A nanobody against a DUF721 domain-containing protein

The surface this nanobody covers is mostly helical, with nonpolar side chains lying among charged ones and a short loop alongside. It belongs to a DUF721 domain-containing protein from a Bacteroidota bacterium. All structures and outcomes here are computed rather than measured, so they may be mistaken.

Target sequence: MKKGNQKTLGDAIEEYLKAFRLDGKLAETRAISSWEKLMGPAISKHTKSIYIKNKTLYISFDSAVLRKELSFAKDKIKSMLNKEAGIEVITEVFLS

Starting nanobody: DVQLQESGGGSVQAGGSLTLSCTASGLVSRITIMGWYRQAPGKERELIATILSDGETKYKDSVQGRFIITRDNTGDNTKSTVTLQMNRLKPEDTAVYYCNTAILSTLVLTWGQGTRVTVSS

Computed backbone of the complex, before any changes:
């Protein structure tokens, strides 16, 4: 037996989307959605915005102290969020 | 490392006040955030108040205006104390209250063992 002899239209579409841009966008969404879980509600409450653009994670905070201290943890933030995404969606971290 | 000791819990009638205390010892000079969480029976632990090393505070909406977090930096560099003044207490404030500290440069969090607060109607 060689393999299943038919893919549904739904299977083909799902396979296509996973291989291309929509799957990458879902991965970015998973990373951003995990922010509060990973960093805790205290940091999340001080986070004004968080988004990914061109593989750069942009996070703004309402506290200069928090921003400065987290700048020492950029590599760990990148590693934790890419792990949640399941693929590398972040190569740089920019804090503001 | 940081060690935490909470105190000040107890029983009070609705409308009353209590003051919780949390003393951090060890690497206290590196603590960026100190805060209070609470966990009511059958519910998840929730953040209620934080204070940053620069004195900035934030509160959960349900306690805003009733609870006051302050940080006391005595001349003793080996300890840092944060207090939570809880005013106009309601039965829904009944919970175990936990102190928490964070050193953000290394993303290390430390939790206290908790202190019980009971508010009766």
């Amino acid at each position: 037996m060689k393999k299943g002899n038919q893919k549904t239209l739904g299977d083909a579409i799902e396979e296509y989307l996973k291989a291309f841009r929509l799957d990458g966008k879902l991965a970015e969404t998973r990373a951003i959605s995990s922010w509060e879980k990973l960093m805790g509600p205290a940091i999340s409450k001080h986070t004004k915005s968080i988004y990914i653009k061109n593989k750069t994670l942009y996070i703004s905070f309402d506290s200069a102290v928090l921003r400065k201290e987290l700048s020492f943890a950029k590599d760990k933030i990148k590693s934790m969020l890419n792990k949640e995404a399941g693929i590398e969606v972040i190569t740089e971290v920019f804090l503001s | 490392d940081v060690q935490l000791q909470e105190s000040g819990g107890g029983s009070v009638q609705a409308g009353g006040s209590l003051t919780l205390s949390c003393t951090a010892s060890g690497l206290v000079s590196r603590i960026t955030i100190m805060g209070w969480y609470r966990q009511a029976p059958g519910k998840e632990r929730e953040l209620i108040a934080t204070i940053l090393s620069d004195g900035e505070t934030k509160y959960k909406d349900s306690v805003q205006g009733r609870f006051i977090i302050t940080r006391d930096n005595t001349g003793d560099n080996t300890k840092s104390t944060v207090t939570l003044q809880m005013n106009r207490l309601k039965p829904e404030d009944t919970a175990v209250y936990y102190c928490n500290t964070a050193i953000l440069s290394t993303l290390v969090l430390t939790w206290g063992q908790g202190t019980r607060v009971t508010v009766s109607s």

Numbering runs sequentially along each chain, not by an antibody scheme. The nanobody's binding loops are CDR1, CDR2 and CDR3. Every swap is in the binder, and each design is compared with the parent, the best design so far, which is initially the starting nanobody.

1. What happens with L52F in CDR2 and S105F in CDR3? Prediction: the modelled interface deteriorates sharply. In the parent, binder Leu52 rests on target His46 and binder Ser105 on target Phe72. Two added rings may crowd these sites, but no reliable pose emerges to check.

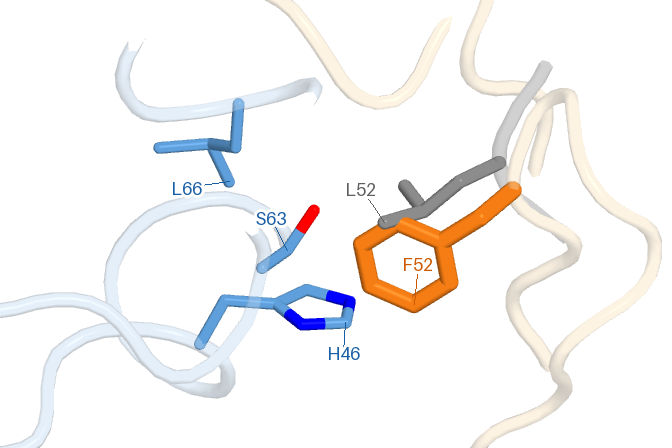
L52F on the earlier design's pose near His46, Ser63 and Leu66, with the old side chain gray, the new one orange and target residues blue. Dashes in these pictures mark polar contacts in a single prediction; the text goes by what most predictions agree on, which may be fewer bonds.

2. How do L52Q and D54L, both in CDR2, fare? Prediction: much weaker binding. A polar amide replaces the leucine against target His46, and leucine replaces the aspartate against target Val65. The latter looks chemically reasonable, but the pose is uncertain and the two effects cannot be separated.

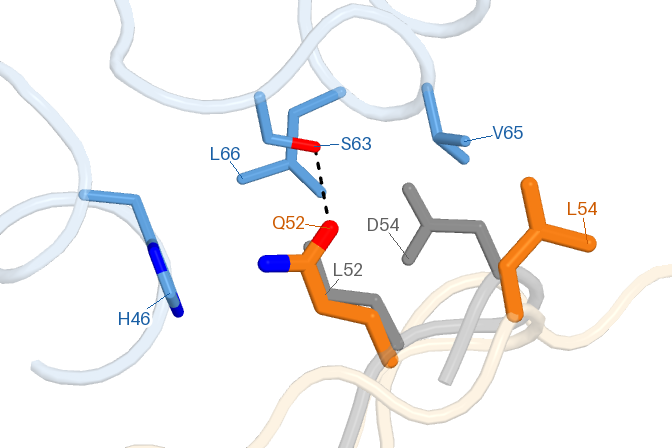
L52Q and D54L with target His46, Ser63, Val65 and Leu66.

3. What about S53H in CDR2 with S105N and L107Y in CDR3? Prediction: the effect is strongly negative. Binder Ser53 grazes target Val65, while binder Leu107 lies against target Met39, Ala73 and Lys76. All three replacements are larger, so crowding is plausible, though their placement is unresolved.

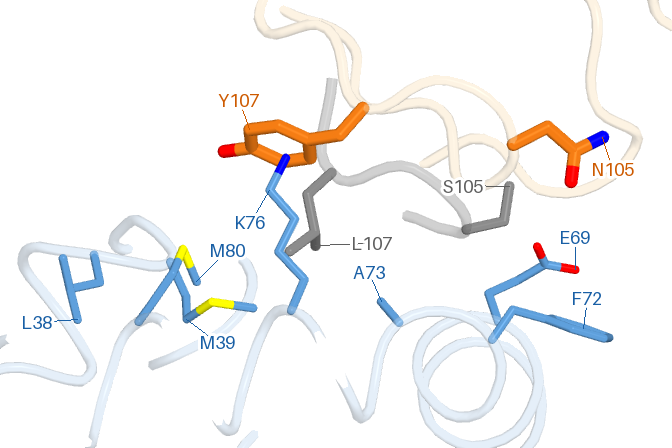
L107Y and S105N on the earlier design's pose, near target Met39, Phe72, Ala73 and Lys76.

4. Do D54N and K58S in CDR2 make a difference? Prediction: binding is essentially unchanged, and the parent stays. Binder Asn54 still touches target Val65. Binder Lys58 gives up its packing on target Lys45 and His46 and its salt bridge to target Asp62, and binder Leu52 leaves His46. A new hydrogen bond from Ser58 to Lys45 may compensate.

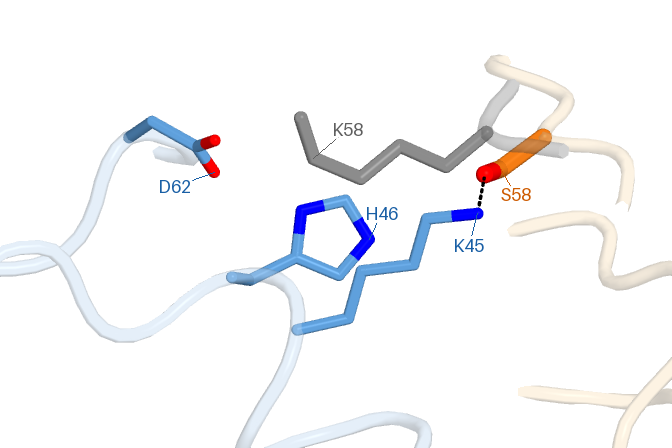
K58S with target Lys45, His46 and Asp62.

5. Where do L104I and L107F in CDR3 lead? Prediction: the design binds more weakly. Binder Leu104 sits among target Ile43, Leu66 and Leu70, a nonpolar cluster. Both swaps keep nonpolar character, so shape may be the difficulty, but the model offers no dependable pose.

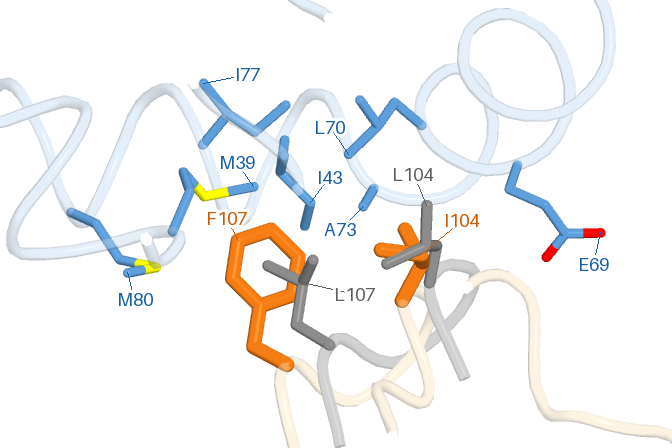
L107F and L104I with target Met39, Ile43, Leu70 and Ala73.

6. What follows from S53T, L104I and L107E? Prediction: the modelled interface deteriorates greatly. The new contacts are unknown. Glutamate at binder position 107 could pair with target Lys76, but it would also bring charge beside target Met39, and burying charge is generally costly.

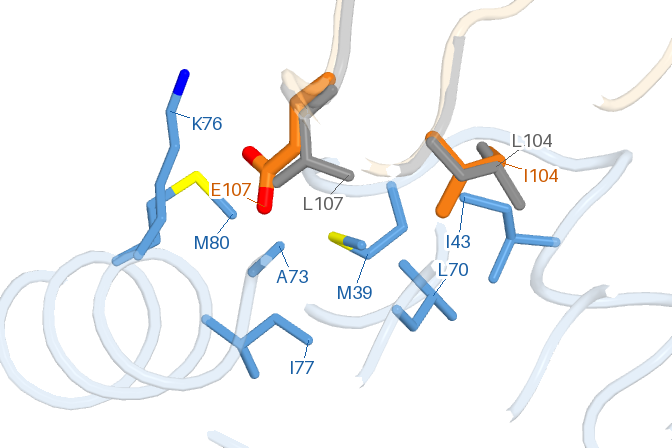
L104I and L107E on the earlier design's pose, near target Met39, Ile43, Leu70 and Lys76.

7. How does L52F do alongside L107I? Prediction: a large negative effect. A ring again replaces the leucine on target His46, while the side chain facing target Met39 now branches closer to the backbone. With no trustworthy pose, neither swap can be singled out.

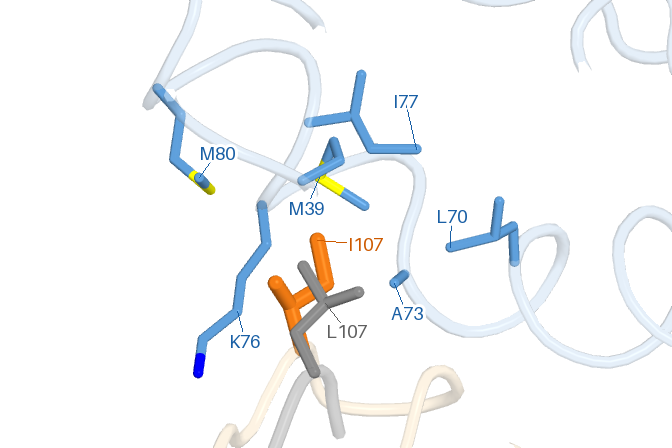
L107I with target Met39, Leu70, Ala73 and Lys76.

8. What do D54E and S105T bring? Prediction: weaker binding. Glutamate extends the acid beside target Val65, and threonine adds a methyl group beside target Phe72. The pose becomes uncertain, leaving the cost of these modest changes unexplained.

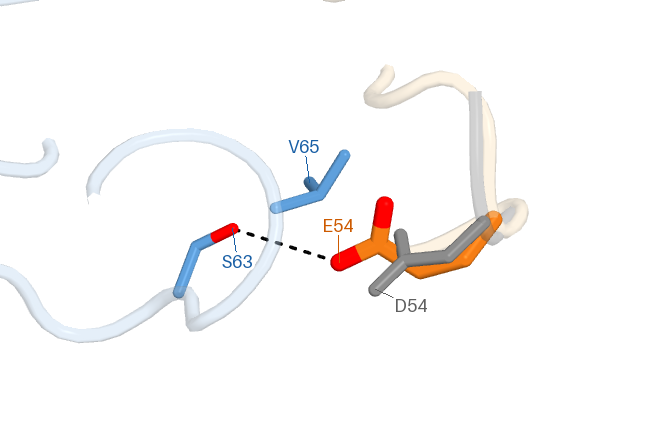
D54E with target Ser63 and Val65.

9. What comes of S53N with L104M? Prediction: the design binds far more weakly, with no settled pose. Asparagine adds bulk near target Val65. Flexible methionine may fit target Ile43, Leu66 and Leu70 less well than leucine, although its effect is not isolated.

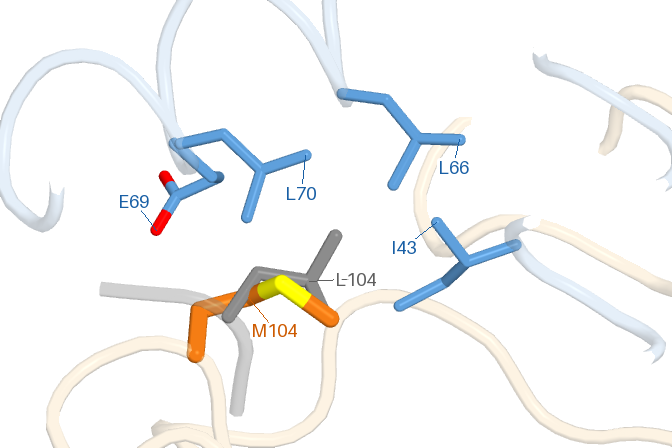
L104M with target Ile43, Leu66, Glu69 and Leu70.

10. What is the effect of A102I, S105Y and L109Q, all in CDR3? Prediction: the modelled interface improves, making this the new parent. Binder Ile102 brushes target Ala42, which the alanine did not steadily reach. Binder Tyr105 keeps the contact with target Phe72, and position 109 still has no lasting partner.

Elsewhere, binder Thr50 gains packing on target Ala42 and a hydrogen bond to target His46, and binder Asp54 bonds to target Ser63, though binder Leu107 leaves target Ala73. The gain may come from this wider resettling.

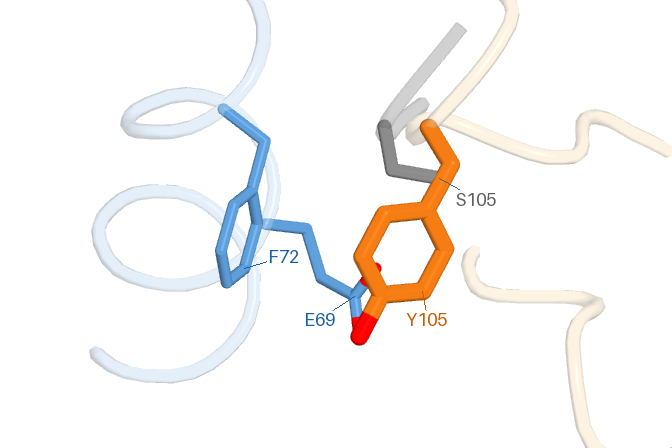
S105Y with target Glu69 and Phe72.

11. How does this parent take I33K in CDR1 with T50V and L52I in CDR2? Prediction: the effect is strongly negative, and the pose is unresolved. Lysine puts charge where binder Ile33 meets nonpolar target Ala42 and Leu66. Valine lacks the hydroxyl that binder Thr50 can offer target His46, and isoleucine reshapes position 52 beside it. Any of these could contribute.

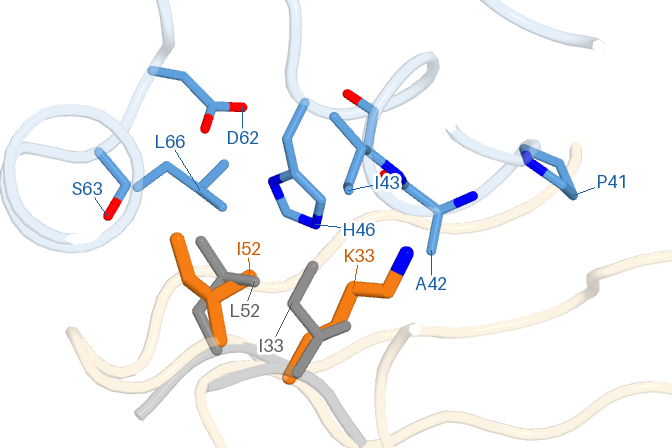
L52I and I33K on the earlier design's pose, near target Ala42, His46 and Leu66.

12. What happens with Y59L in CDR2 plus I102L and Y105Q? Prediction: the modelled interface deteriorates. Binder Leu102 reaches target Met39 and Ile43, and binder Leu107 gains target Met80. However, binder Gln105 leaves target Phe72 and merely brushes target Glu69, position 59 loses its light touch on target Lys45, and the hydrogen bond to target Ser63 disappears. These losses apparently outweigh the added packing.

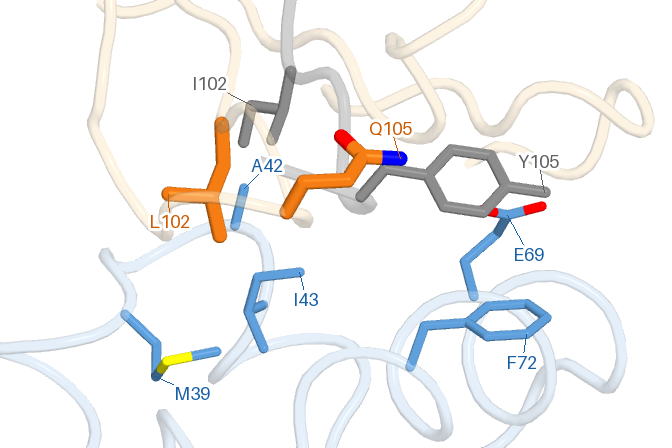
I102L and Y105Q with target Met39, Ile43, Glu69 and Phe72.

13. How do L52F, T57I and Y59N fare in CDR2? Prediction: binding weakens. Binder Phe52 adds target Val65 to the leucine's partners, His46 and Leu66, and binder Leu107 regains target Ala73. Yet positions 57 and 59 lose their faint contacts, binder Thr50 loses target Ala42 and His46, and binder Asp54 loses its bond to target Ser63. The ring may gain contact at its neighbours' expense.

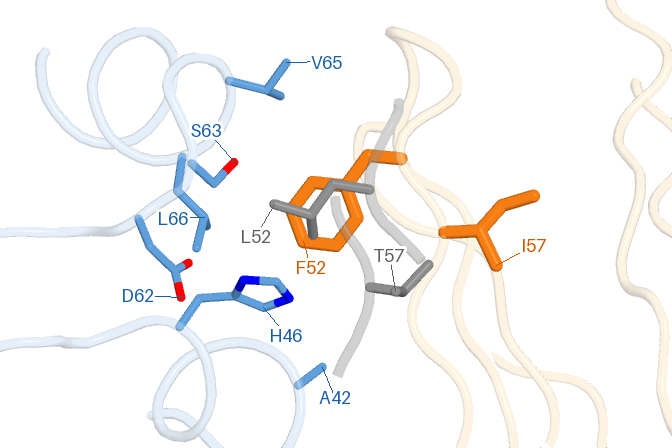
L52F and T57I with target His46, Ser63, Val65 and Leu66.

14. What about S29F in CDR1 with L107I? Prediction: the design binds more tightly and becomes the parent. Position 29 has no steady target contact before or after. Binder Ile107 keeps target Met39 and Lys76 and adds Met80, while binder Ile33 gains target Ile43. Fuller nonpolar packing is a plausible cause. L107I also appears in design 7, so its value seems to depend on the accompanying residues.

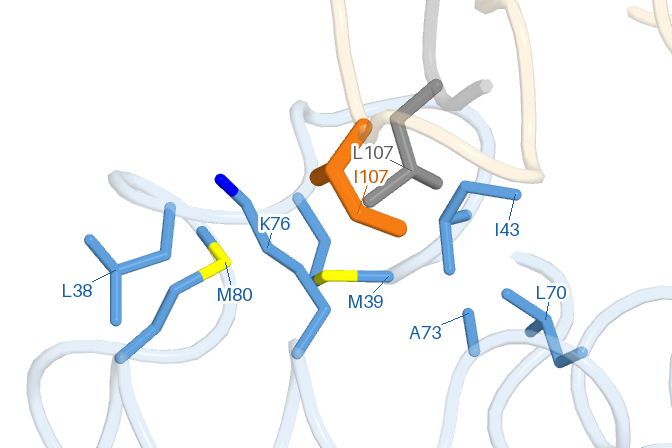
L107I with target Met39, Lys76 and Met80.

15. Where do I33A, T50Y and I107W lead? Prediction: a steep deterioration, with no reliable pose. Alanine shortens the side chain against target Ala42 and Ile43, while large rings replace compact residues facing target His46 and Met39. A gap at one site and crowding at the others could explain it.

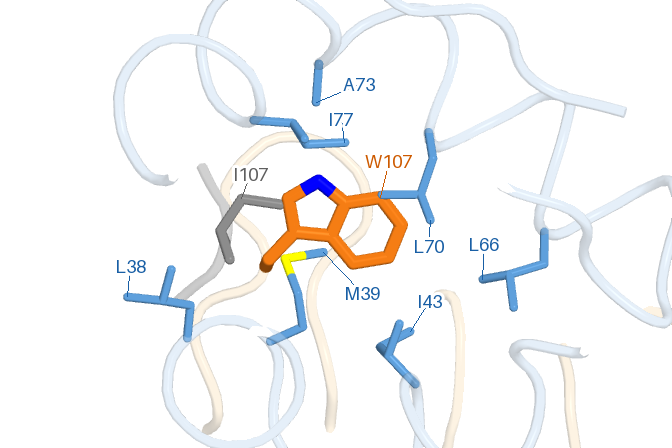
I107W on the earlier design's pose, near target Met39, Ile43, Leu70 and Ala73.

16. What do E56D and K58A in CDR2 do together with I107L? Prediction: much weaker binding. Binder Asp56 still places negative charge near target Asp62, while binder Ala58 keeps only target Lys45, losing His46 and the salt bridge. Unlike serine in design 4, it has no hydroxyl to offer instead.

Binder Leu107 trades target Met80 for Ala73, and binder Leu47 gains target Ala42. The salt bridge from binder Arg30 to target Glu69 and the bond to target Ser63 also vanish, so the cost may be shared.

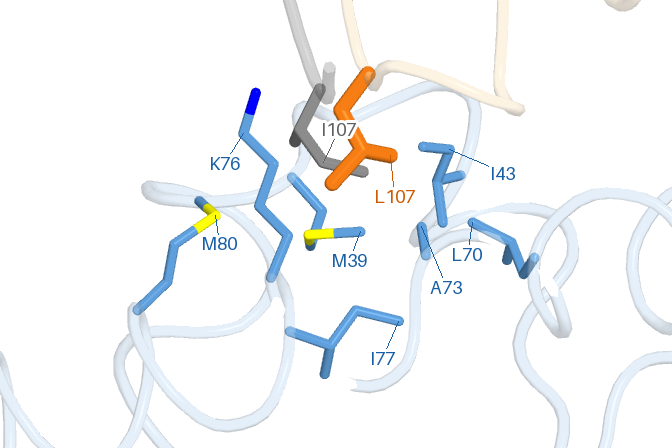
I107L with target Met39, Ala73, Lys76 and Met80.

17. What follows from L52T, D54I and Y105S? Prediction: the effect is positive, and this design becomes the parent. Binder Thr52 shifts from target His46 to Val65, and binder Ile54 gives that valine a nonpolar partner. The hydrogen bond to target Ser63 passes from position 54 to binder Glu56. Binder Ser105 rests on target Phe72, whereas the parent's tyrosine only skims target Ala73.

Binder Ile33 exchanges target Ile43 for Leu66, and both the Arg30 salt bridge and Thr50's bond to target His46 are lost. Better packing around Val65 may outweigh this, though no swap is tested alone.

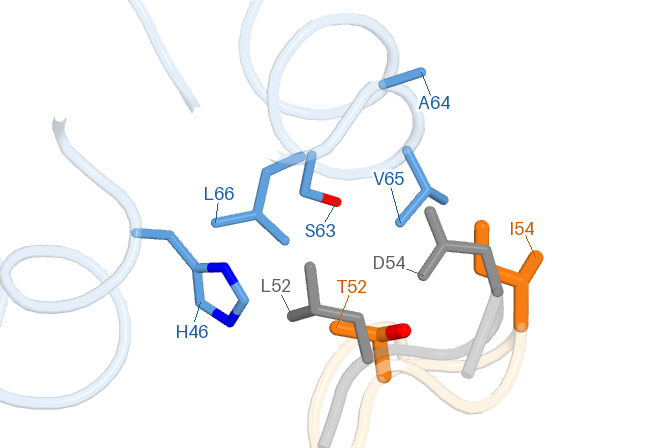
L52T and D54I with target His46, Ser63, Val65 and Leu66.

18. How do T32S in CDR1 and T106I in CDR3 fare? Prediction: the design binds far more weakly. Serine removes a methyl group from binder Thr32, which lies against target Val65 and Glu69. Binder Thr106 bonds to target Lys76 through the backbone, which isoleucine could in principle preserve. The uncertain pose leaves the cause open.

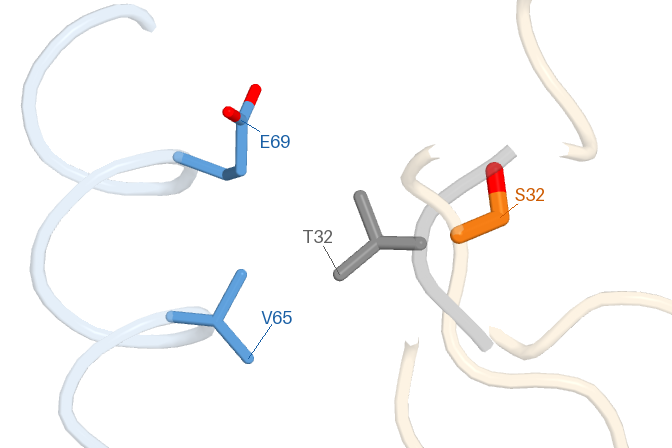
T32S on the earlier design's pose, near target Val65 and Glu69.

19. What is the effect of S53V, I54V and S105Y? Prediction: the modelled interface deteriorates sharply. Binder Val54 loses target Val65, binder Val53 grazes target Phe72 instead of Val65, and binder Tyr105 has no steady contact. Binder Thr106 loses its bond to target Lys76, and binder Ile107 leaves target Leu70 and Ala73. Such widespread change suggests that the whole binder shifts.

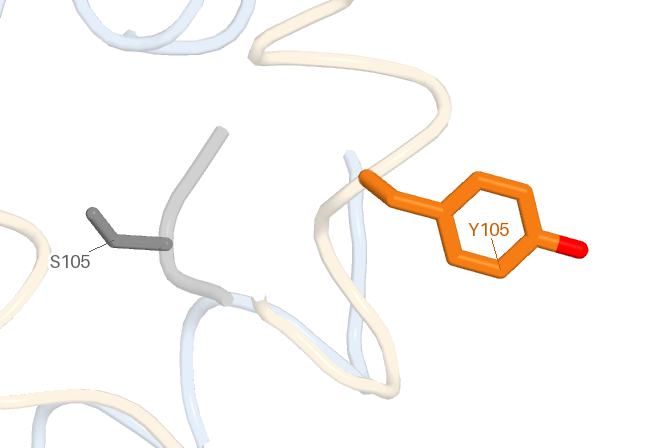
S105Y with the old binder laid onto the new pose and no target residue close enough to draw.

Design 17 is the best overall, with a confidently modelled interface and much tighter predicted binding than the start. It carries S29F, L52T, D54I, A102I, L107I and L109Q.

Final nanobody: DVQLQESGGGSVQAGGSLTLSCTASGLVFRITIMGWYRQAPGKERELIATITSIGETKYKDSVQGRFIITRDNTGDNTKSTVTLQMNRLKPEDTAVYYCNTIILSTIVQTWGQGTRVTVSS

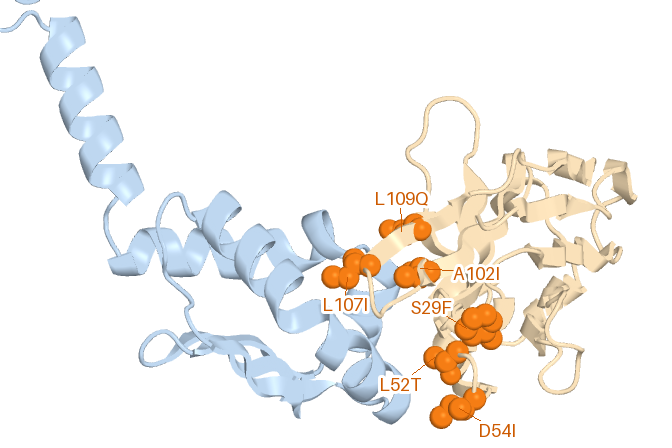
The final complex, target pale blue and binder pale orange, with side chains that differ from the start as orange spheres.

What does this target want from a binder? The predictions favor nonpolar side chains of moderate size on its helices: binder Leu104 against target Ile43, Leu66 and Leu70, binder Ile107 against target Met39, Leu70, Ala73 and Lys76, and binder Ile33 against target Ala42 and Leu66. They favor binder Thr32, Thr52 and Ile54 around target Val65, binder Thr50 on target Ala42, and framework Tyr37 and Leu47 on target Pro41.

Polar contacts complete the modelled interface. Binder Glu56 bonds to target Ser63, and binder Thr106 to target Lys76. Binder Lys58 reaches target Asp62 and the Lys45 backbone, though a design with serine there does about as well. Serine at binder position 105 suits target Phe72, while tyrosine gives mixed results.

Since the swaps always come in groups, the warnings are tentative. The predictions disfavor rings at binder positions 50, 52 and 107, charge at 33 and 107, trimming Thr32 or Ile33, and replacing Ser53 or Leu104.